Reshaping a nanobody against a Paenibacillus helix-turn-helix protein

The target is a helix-turn-helix conjugative transposon-like domain-containing protein from Paenibacillus.

Target sequence: MEKKVPQISLSEDEFIELLLLARQNNKEATLRLIQHFEDDILYLSKFINMPSEDAVQSIKLELLQLIKHGSYGCITSD

Starting nanobody, numbered sequentially along its chain: QVQLVETGGGLVQAGGSLRLSCVASGGTSSIDVTGWFRQAPGKERDFVAGIIVRFGFTYYQDSVKGRFTISRDNAKNTVYLQMNSLKPEDTAVYYCKAYLRSGGSSYETYEVWGRGTLVTVSS

Predicted structure:
């Protein structure tokens, strides 16, 4: 059963600050970023052909790798 | 309401390439997540690739990793699927699906399917 909760709103400056902190191994910033995308991760997980919990975990691990090591050239316009 | 239209399907030889487009039109909703699915005759509709549109995060089914690339052009409200090194097993009707957020004060999401585009890969 899907649960709908309001997401924490981030400004572009706050988002960039969290990214910089997460790359410096700040665990709170990392959690805030994953939490920010929680609904997006959940919706994407429903697309994937595997058990729901496994899909969410797989997406979170790939997102964590992107946060820690990836390029942010994909950040959208406002 | 938002409508999705797929284009770019067709007939191609094995080893060839195609680029599919999923164009969103209508409404004022923001698209959060877009995915490509495919359905071969007599089979279930299967996930192929997805993208979190606002962040550009991509995720792929294992069978297409390294061959297919999902991407976006937010200025055109378009998500692409670049399909390289195509195999006969990739023959299917390809559909895009989007999850969207309602604008305004409502905290609602909804999903929309495109009508599909046929990709045929011959040996």
């Amino acid at each position: 059963m899907e649960k709908k909760v309001p997401q924490i709103s981030l400004s572009e400056d706050e988002f960039i600050e969290l990214l910089l902190l997460a790359r410096q191994n700040n665990k709170e910033a990392t959690l805030r970023l994953i939490q920010h995308f929680e609904d997006d991760i959940l919706y994407l997980s429903k697309f994937i052909n595997m058990p729901s919990e496994d899909a969410v975990q797989s997406i979170k691990l790939e997102l964590l790798q992107l946060i820690k090591h990836g390029s942010y050239g994909c950040i959208t316009s406002d | 309401q938002v409508q999705l239209v797929e284009t770019g399907g067709g007939l191609v030889q094995a080893g060839g390439s195609l680029r599919l487009s999923c164009v969103a039109s209508g409404g004022t909703s923001s698209i959060d997540v877009t995915g490509w699915f495919r359905q071969a005759p007599g089979k279930e509709r299967d996930f192929v690739a997805g993208i979190i549109v606002r962040f550009g995060f991509t995720y792929y089914q294992d069978s297409v990793k390294g061959r297919f690339t999902i991407s976006r052009d937010n200025a055109k409200n378009t998500v692409y699927l670049q399909m390289n090194s195509l195999k006969p097993e990739d023959t299917a009707v390809y559909y895009c699906k989007a999850y969207l957020r309602s604008g305004g004060s409502s905290y609602e999401t909804y999903e929309v399917w495109g009508r599909g585009t046929l990709v045929t890969v011959s040996s």

However plausible they look, all structures and binding effects here are computed, not measured.

With Phe55Pro in place, the binder is predicted to underperform the starting design, our first incumbent. Phe55, in the binder's CDR2 loop, rests against the target's Phe15, Phe37, Leu63, Leu66 and Ile75. With proline, no reliable binding arrangement emerges. Proline has little reach and restricts the backbone, either of which could unsettle a loop at this hydrophobic patch.

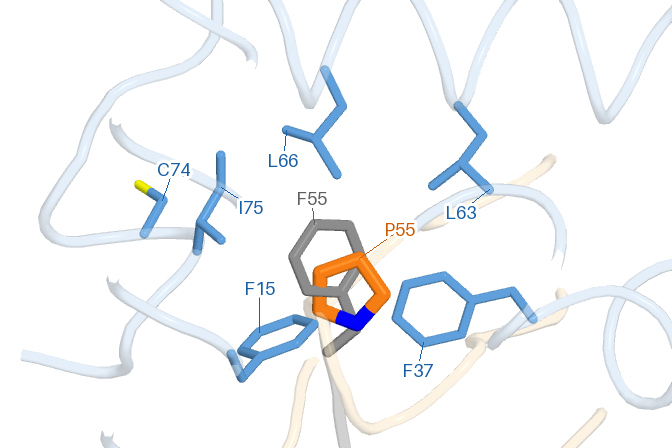
Phe55Pro, with the old side chain in gray, the new one in orange, and target residues including Phe15, Phe37 and Leu66 in blue. Throughout, dashed lines are the polar contacts of just the one model drawn; some don't hold up in repeat predictions, and the text doesn't count them.

The Arg54Tyr mutation compromises predicted affinity for the target. Arg54, also in CDR2, hydrogen bonds to the side chain and backbone of the target's His36, lies against its Phe37 and forms a salt bridge with its Asp40. Tyrosine only grazes that phenylalanine, and the binder shifts position. Losing the polar links is the likely cost.

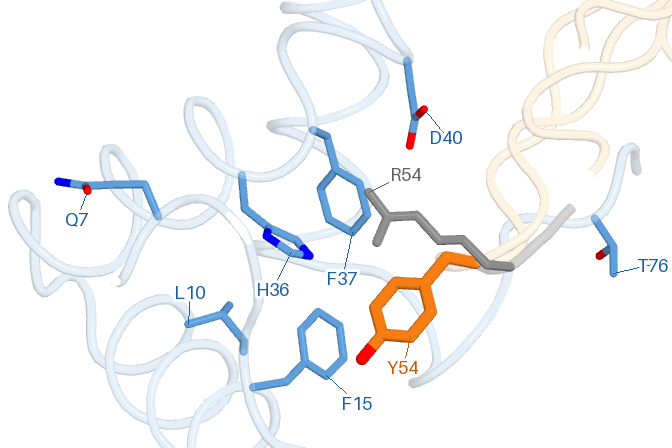
Arg54Tyr beside the target's His36, Phe37 and Asp40.

Owing to Tyr99Asp, the modelled complex weakens greatly. The binder's Tyr99, in CDR3, packs against the target's Tyr43 and Phe47, whereas the aspartate variant finds no convincing placement. A short, charged side chain is probably a poor substitute against aromatic rings, especially with the target's acidic Asp39 and Asp40 in the neighborhood.

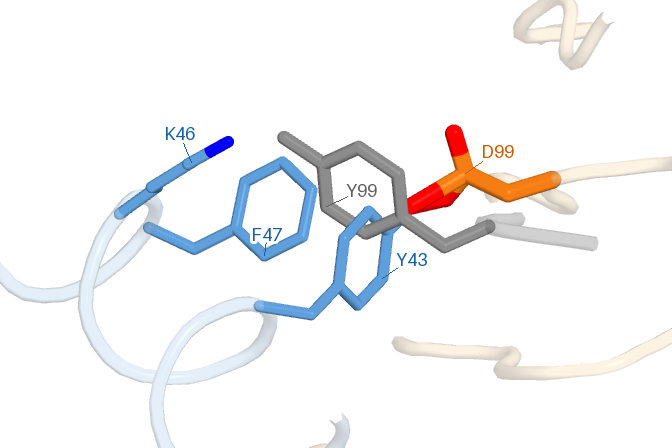
Tyr99Asp with the target's Tyr43, Lys46 and Phe47.

Phe55Tyr is expected to impair binding. The new ring keeps the target's Phe15 and Phe37 and hydrogen bonds to its His36, but leaves Leu63, Leu66 and Ile75. Meanwhile the binder's Arg54 loses its hold on the target's His36 backbone, Phe37 and Asp40. Satisfying the added hydroxyl seems to disturb more than it repays.

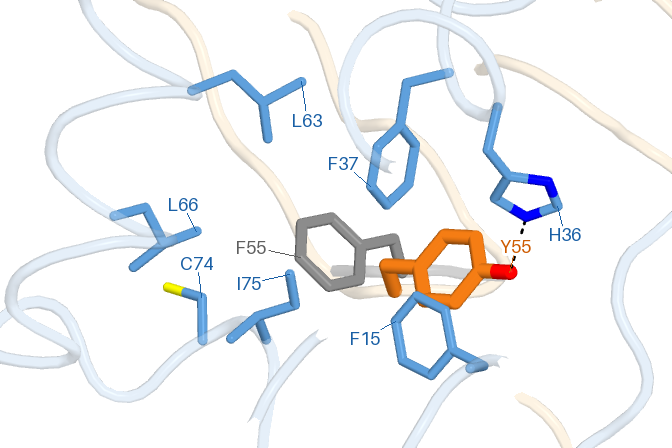
Phe55Tyr among the target's Phe15, His36, Phe37, Leu63 and Leu66.

With Asp32Lys, Arg54Glu and Glu111Asp in place, the binder is predicted to outperform the incumbent, and all three are carried forward. In CDR1, Asp32 sits close to the like charge of the target's Asp40, while lysine merely brushes that residue. The binder's Glu54 gives up the salt bridge to Asp40, but hydrogen bonds to the target's His36, packs against it and Phe37, and makes a backbone hydrogen bond with Tyr72. In CDR3, Asp111 touches and hydrogen bonds to the target's Tyr43, where glutamate had no lasting partner.

The binder also repositions. Its framework Phe47 gains the target's Leu44 and its Ile52 gains the target's Phe37, while its Val33 loses the target's Phe47. Relieved repulsion and new hydrogen bonds could both help, but no single mutation can take the credit.

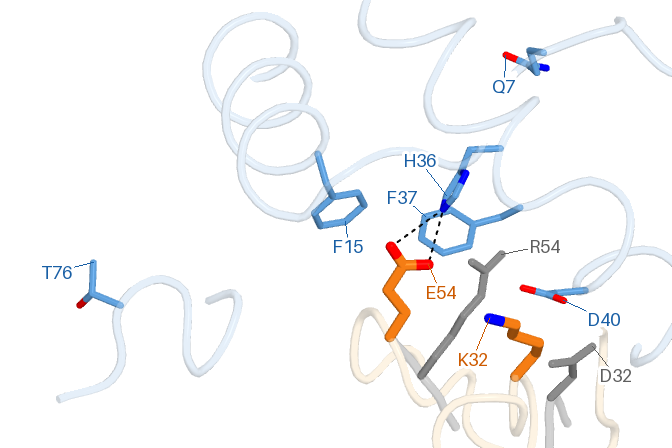
Arg54Glu and Asp32Lys near the target's His36, Phe37 and Asp40.

The Ile52Arg mutation severely compromises predicted affinity. The binder's Ile52, in CDR2, nestles against the target's Phe37, Asp40 and Leu44. Arginine could in principle pair with the aspartate, yet no dependable complex forms in the model. The site probably needs nonpolar packing and tolerates a partly buried charge badly.

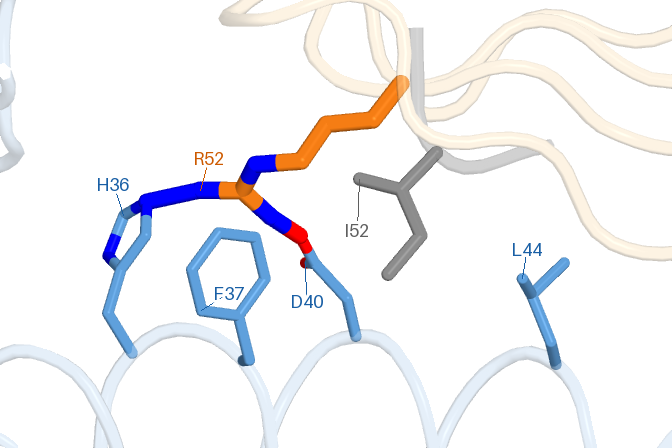
Ile52Arg facing the target's Phe37, Asp40 and Leu44.

Owing to Glu54Leu, the computed complex weakens sharply. Leucine keeps contact with the target's Phe37 but loses both His36 and the backbone hydrogen bond with Tyr72. The target's Asp40 also swaps salt-bridge partners, from the binder's Arg101 to its Lys32. As with tyrosine at this position, the bond to His36 disappears, which suggests that it matters.

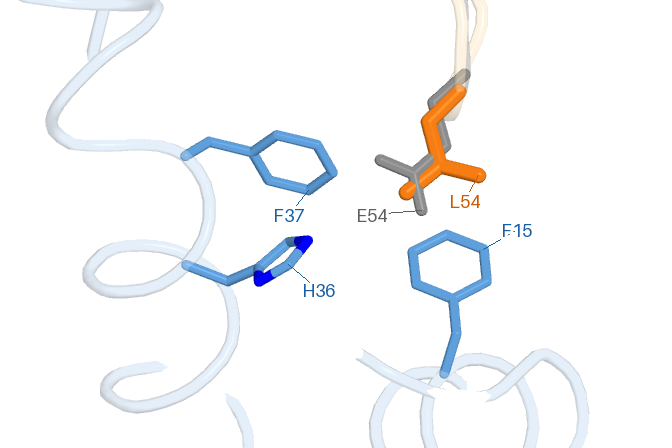
Glu54Leu next to the target's Phe15, His36 and Phe37.

Ile52Met, Tyr107Phe and Asp111Glu together are expected to impair binding. The binder's Met52 keeps the target's Phe37 and Asp40 but misses Leu44, as the binder's Val33 now does too. In CDR3, Phe107 loses tyrosine's faint touch on the target's Lys4, and Glu111 lies against the target's Tyr43 without a hydrogen bond. Any of these losses could contribute.

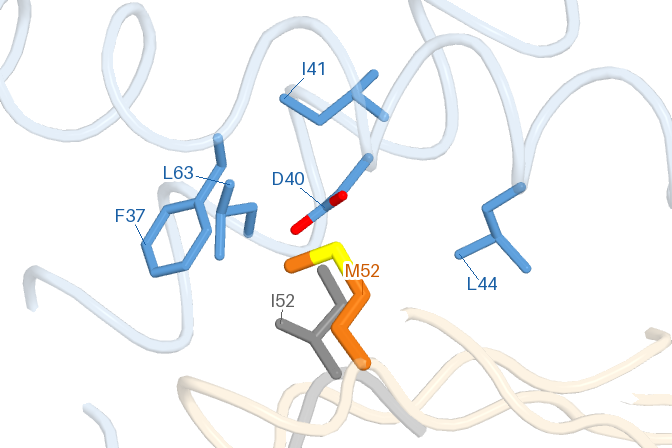
Ile52Met with the target's Phe37, Asp40, Ile41 and Leu44.

With Phe55Trp in place, the binder is predicted to underperform the incumbent. The incumbent's Phe55 contacts the target's Phe15, Leu19, Phe37, Leu63, Leu66, Ile67 and Tyr72. Tryptophan drops Leu19 and Ile67, adding Cys74 and a backbone hydrogen bond with Tyr72. Elsewhere, the binder's Asp46 gains a hydrogen bond to the target's Asn49, but its Ile52 loses the target's Leu44 and its Arg101 loses the bridge to Asp40. The larger ring may be hard to fit without displacing its neighbors.

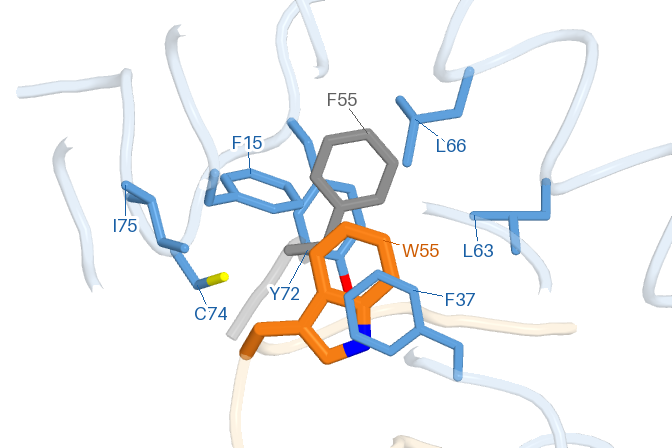
Phe55Trp among the target's Phe15, Phe37, Leu66, Tyr72 and Cys74.

The Thr58Arg, Tyr59Ile and Asp111Met mutations heavily compromise predicted affinity. In the binder's CDR2, Thr58 only skims the target's Glu62, but Tyr59 packs against its Ile48, Ile59 and Glu62 and hydrogen bonds to its Ser58. Neither that bond nor the one from the binder's Asp111 to the target's Tyr43 is available to the nonpolar replacements. The variant has no well-defined placement, so the damage cannot be apportioned.

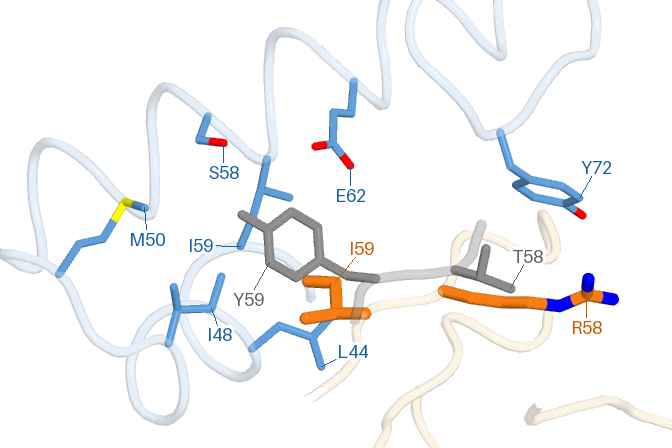
Tyr59Ile and Thr58Arg opposite the target's Ile48, Ser58, Ile59 and Glu62.

Owing to Ile52Leu, the modelled complex weakens. Leucine meets the same target residues as isoleucine: Phe37, Asp40 and Leu44. The contacts therefore do not explain the result, though the different branching may alter the fit.

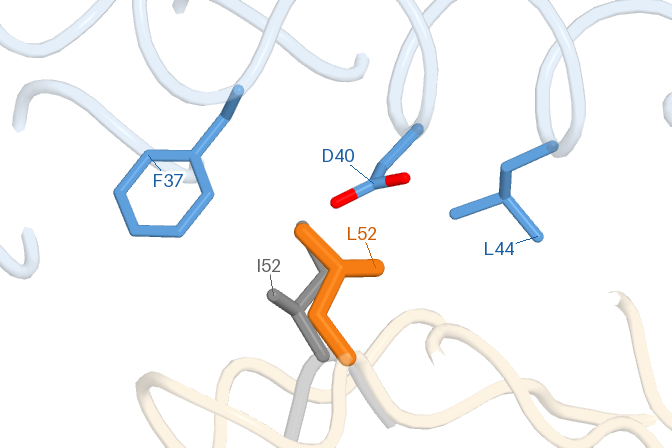
Ile52Leu against the target's Phe37, Asp40 and Leu44.

Phe55Ile is expected to improve binding, and this variant becomes the incumbent. Isoleucine retains the target's Phe37, Leu66 and Tyr72 while giving up Phe15, Leu19, Leu63 and Ile67, so the gain is not evident from the contacts. A compact hydrophobic side chain may settle in more easily than the aromatic rings, without proline's backbone constraint.

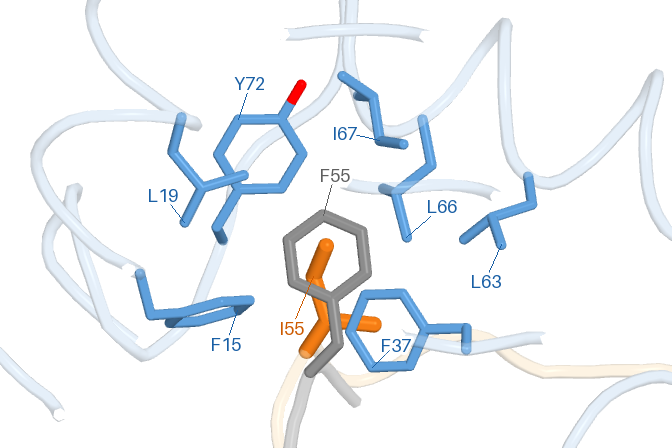
Phe55Ile among the target's Phe15, Phe37, Leu63, Leu66 and Tyr72.

With Ile52Phe in place, the binder is predicted to outperform the incumbent, and the mutation is kept. The ring preserves the contacts with the target's Phe37, Asp40 and Leu44 and also reaches Ile41. The binder's Phe47, Tyr59 and Tyr107 gain the target's Ile48, Leu44 and Lys4, respectively, although its Val33 loses Leu44. A broad, rigid ring probably fills this site better than the aliphatic side chains do.

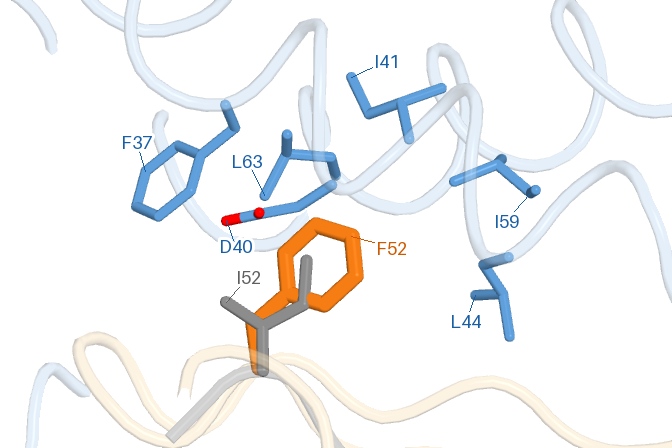
Ile52Phe with the target's Phe37, Asp40, Ile41 and Leu44.

The Tyr59Leu, Arg101Val and Tyr110Met mutations greatly compromise predicted affinity. The binder's Leu59 still touches the target's Leu44, Ile48 and Ile59, but loses Glu62 and the hydrogen-bond partner Ser58. In CDR3, Val101 forfeits arginine's salt bridges with the target's Asp39 and Asp40, while position 110 has no persistent contact before or after. The lost polar interactions are plausible causes, but their shares are unknown.

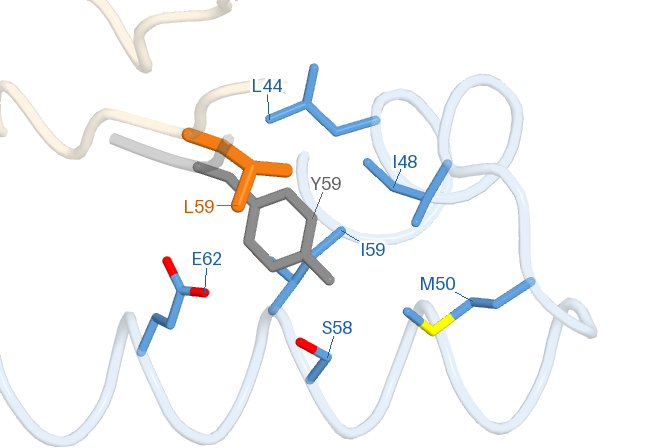
Tyr59Leu facing the target's Leu44, Ile48, Ser58, Ile59 and Glu62.

With Tyr99Arg, the modelled complex stays about as strong as before, and the incumbent stands. The binder's Tyr99 now hydrogen bonds to the target's Asp39 and packs against it and Tyr43. Arginine keeps Tyr43 and trades Asp39 for a salt bridge with Asp40. However, the binder's Arg101 loses its own bridge to Asp40, and its Tyr107 leaves the target's Lys4. The new ion pair apparently just replaces an existing one.

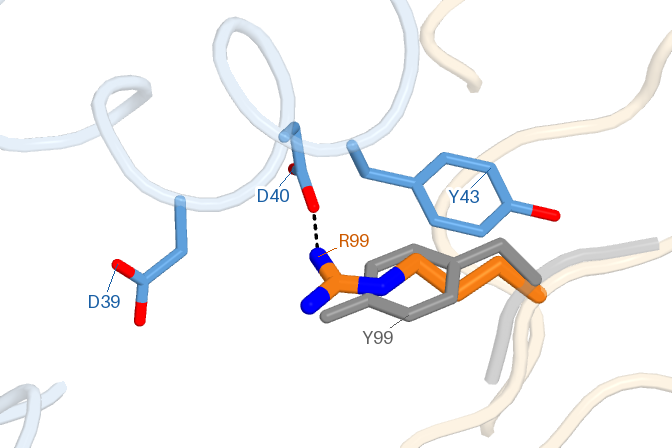
Tyr99Arg beside the target's Asp39, Asp40 and Tyr43.

Tyr99Phe, Arg101His and Glu108Gly together are expected to make little difference to binding, so they are not adopted. The binder's Phe99 keeps the target's Tyr43 but not Asp39, His101 forms no salt bridges, and Gly108 loses glutamate's glancing contact with the target's Met1 and Lys3. The binder shifts, its Lys32 settling against the target's Asp40 and its Tyr107 leaving Lys4. The contacts hardly explain the tie, but Arg101 appears dispensable in this combination, which casts some suspicion on position 59 in the Tyr59Leu variant.

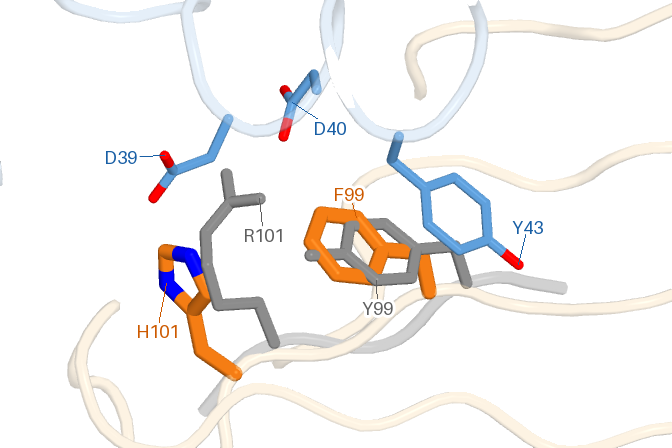
Tyr99Phe and Arg101His near the target's Asp39, Asp40 and Tyr43.

With Asp111Arg in place, the binder is predicted to fall far short of the incumbent. Arginine still lies against the target's Tyr43, but loses the hydrogen bond and brings a positive charge close to the target's Lys46. The binder's Lys32 takes over the Asp40 salt bridge from Arg101, and its Tyr107 loses the target's Lys4. Repulsion and the missing hydrogen bond probably act together.

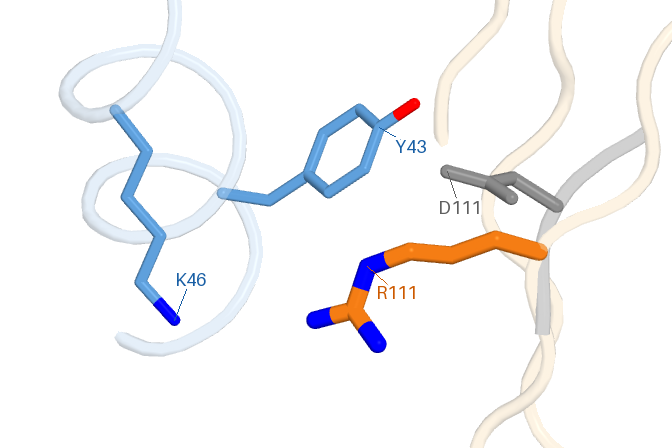
Asp111Arg with the target's Tyr43 and Lys46.

The Lys32Gln, Glu54Leu and Tyr110Trp mutations compromise predicted affinity. The binder's Gln32, like lysine, scarcely meets the target's Asp40, and Trp110, like tyrosine, has no steady partner. Leu54 keeps the target's Phe37 but loses Phe15 and the hydrogen bond to His36, while the binder's Val33 and Asp111 stop packing against the target's Tyr43. Glu54Leu is the likeliest cause, since it was also unfavorable alone.

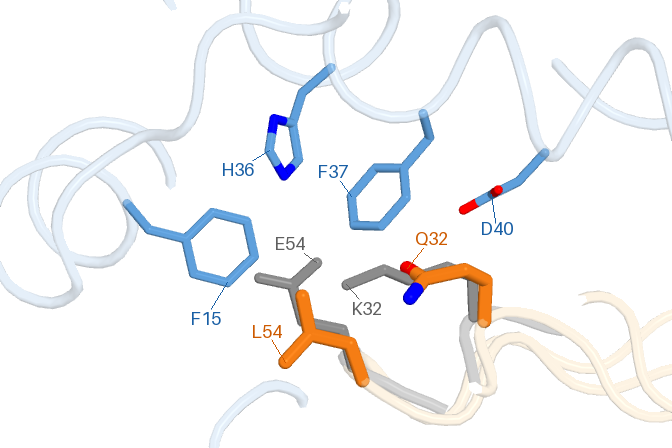
Glu54Leu and Lys32Gln near the target's Phe15, His36, Phe37 and Asp40.

The best design overall carries Asp32Lys, Ile52Phe, Arg54Glu, Phe55Ile and Glu111Asp. It is predicted to bind far better than the starting nanobody, with a confidently modelled interface.

Final sequence: QVQLVETGGGLVQAGGSLRLSCVASGGTSSIKVTGWFRQAPGKERDFVAGIFVEIGFTYYQDSVKGRFTISRDNAKNTVYLQMNSLKPEDTAVYYCKAYLRSGGSSYETYDVWGRGTLVTVSS

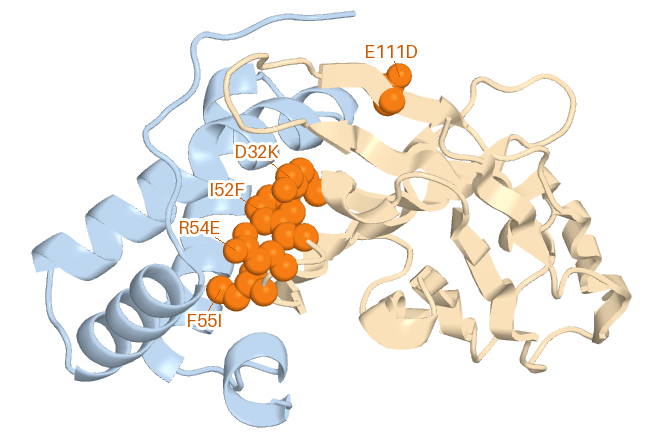
The whole final complex, with the target in pale blue, the binder in pale orange and the side chains that differ from the start as orange spheres.

The predictions favor a binder that covers the target's hydrophobic helical surface with well-sized side chains, chiefly from CDR2. Position 52 prefers phenylalanine against the target's Phe37, Ile41 and Leu44, while position 55 prefers a compact isoleucine against its Phe15, Phe37, Leu66 and Tyr72. The binder's Val33, Phe57 and framework Phe37 and Phe47 extend this packing, and its Lys65 pairs with the target's Glu62, though none of these was varied.

Around that core, the models favor specific hydrogen bonds: the binder's Glu54 to the target's His36, Asp111 to its Tyr43, and Tyr59 to its Ser58, the last tested only alongside other mutations. Facing the target's Asp39 and Asp40 there is more latitude. Position 99 accepts tyrosine or arginine, or phenylalanine in one combination, all long enough to pack on the target's Tyr43, and the salt bridges of the binder's Arg101 are not always needed.

The predictions argue against acidic residues at binder position 99 and possibly 32, arginine at 52 or 111, leucine at 52, leucine or tyrosine at 54, and proline or larger rings at 55. Above all, they favor side chains that fit their own site while leaving the neighboring interactions intact.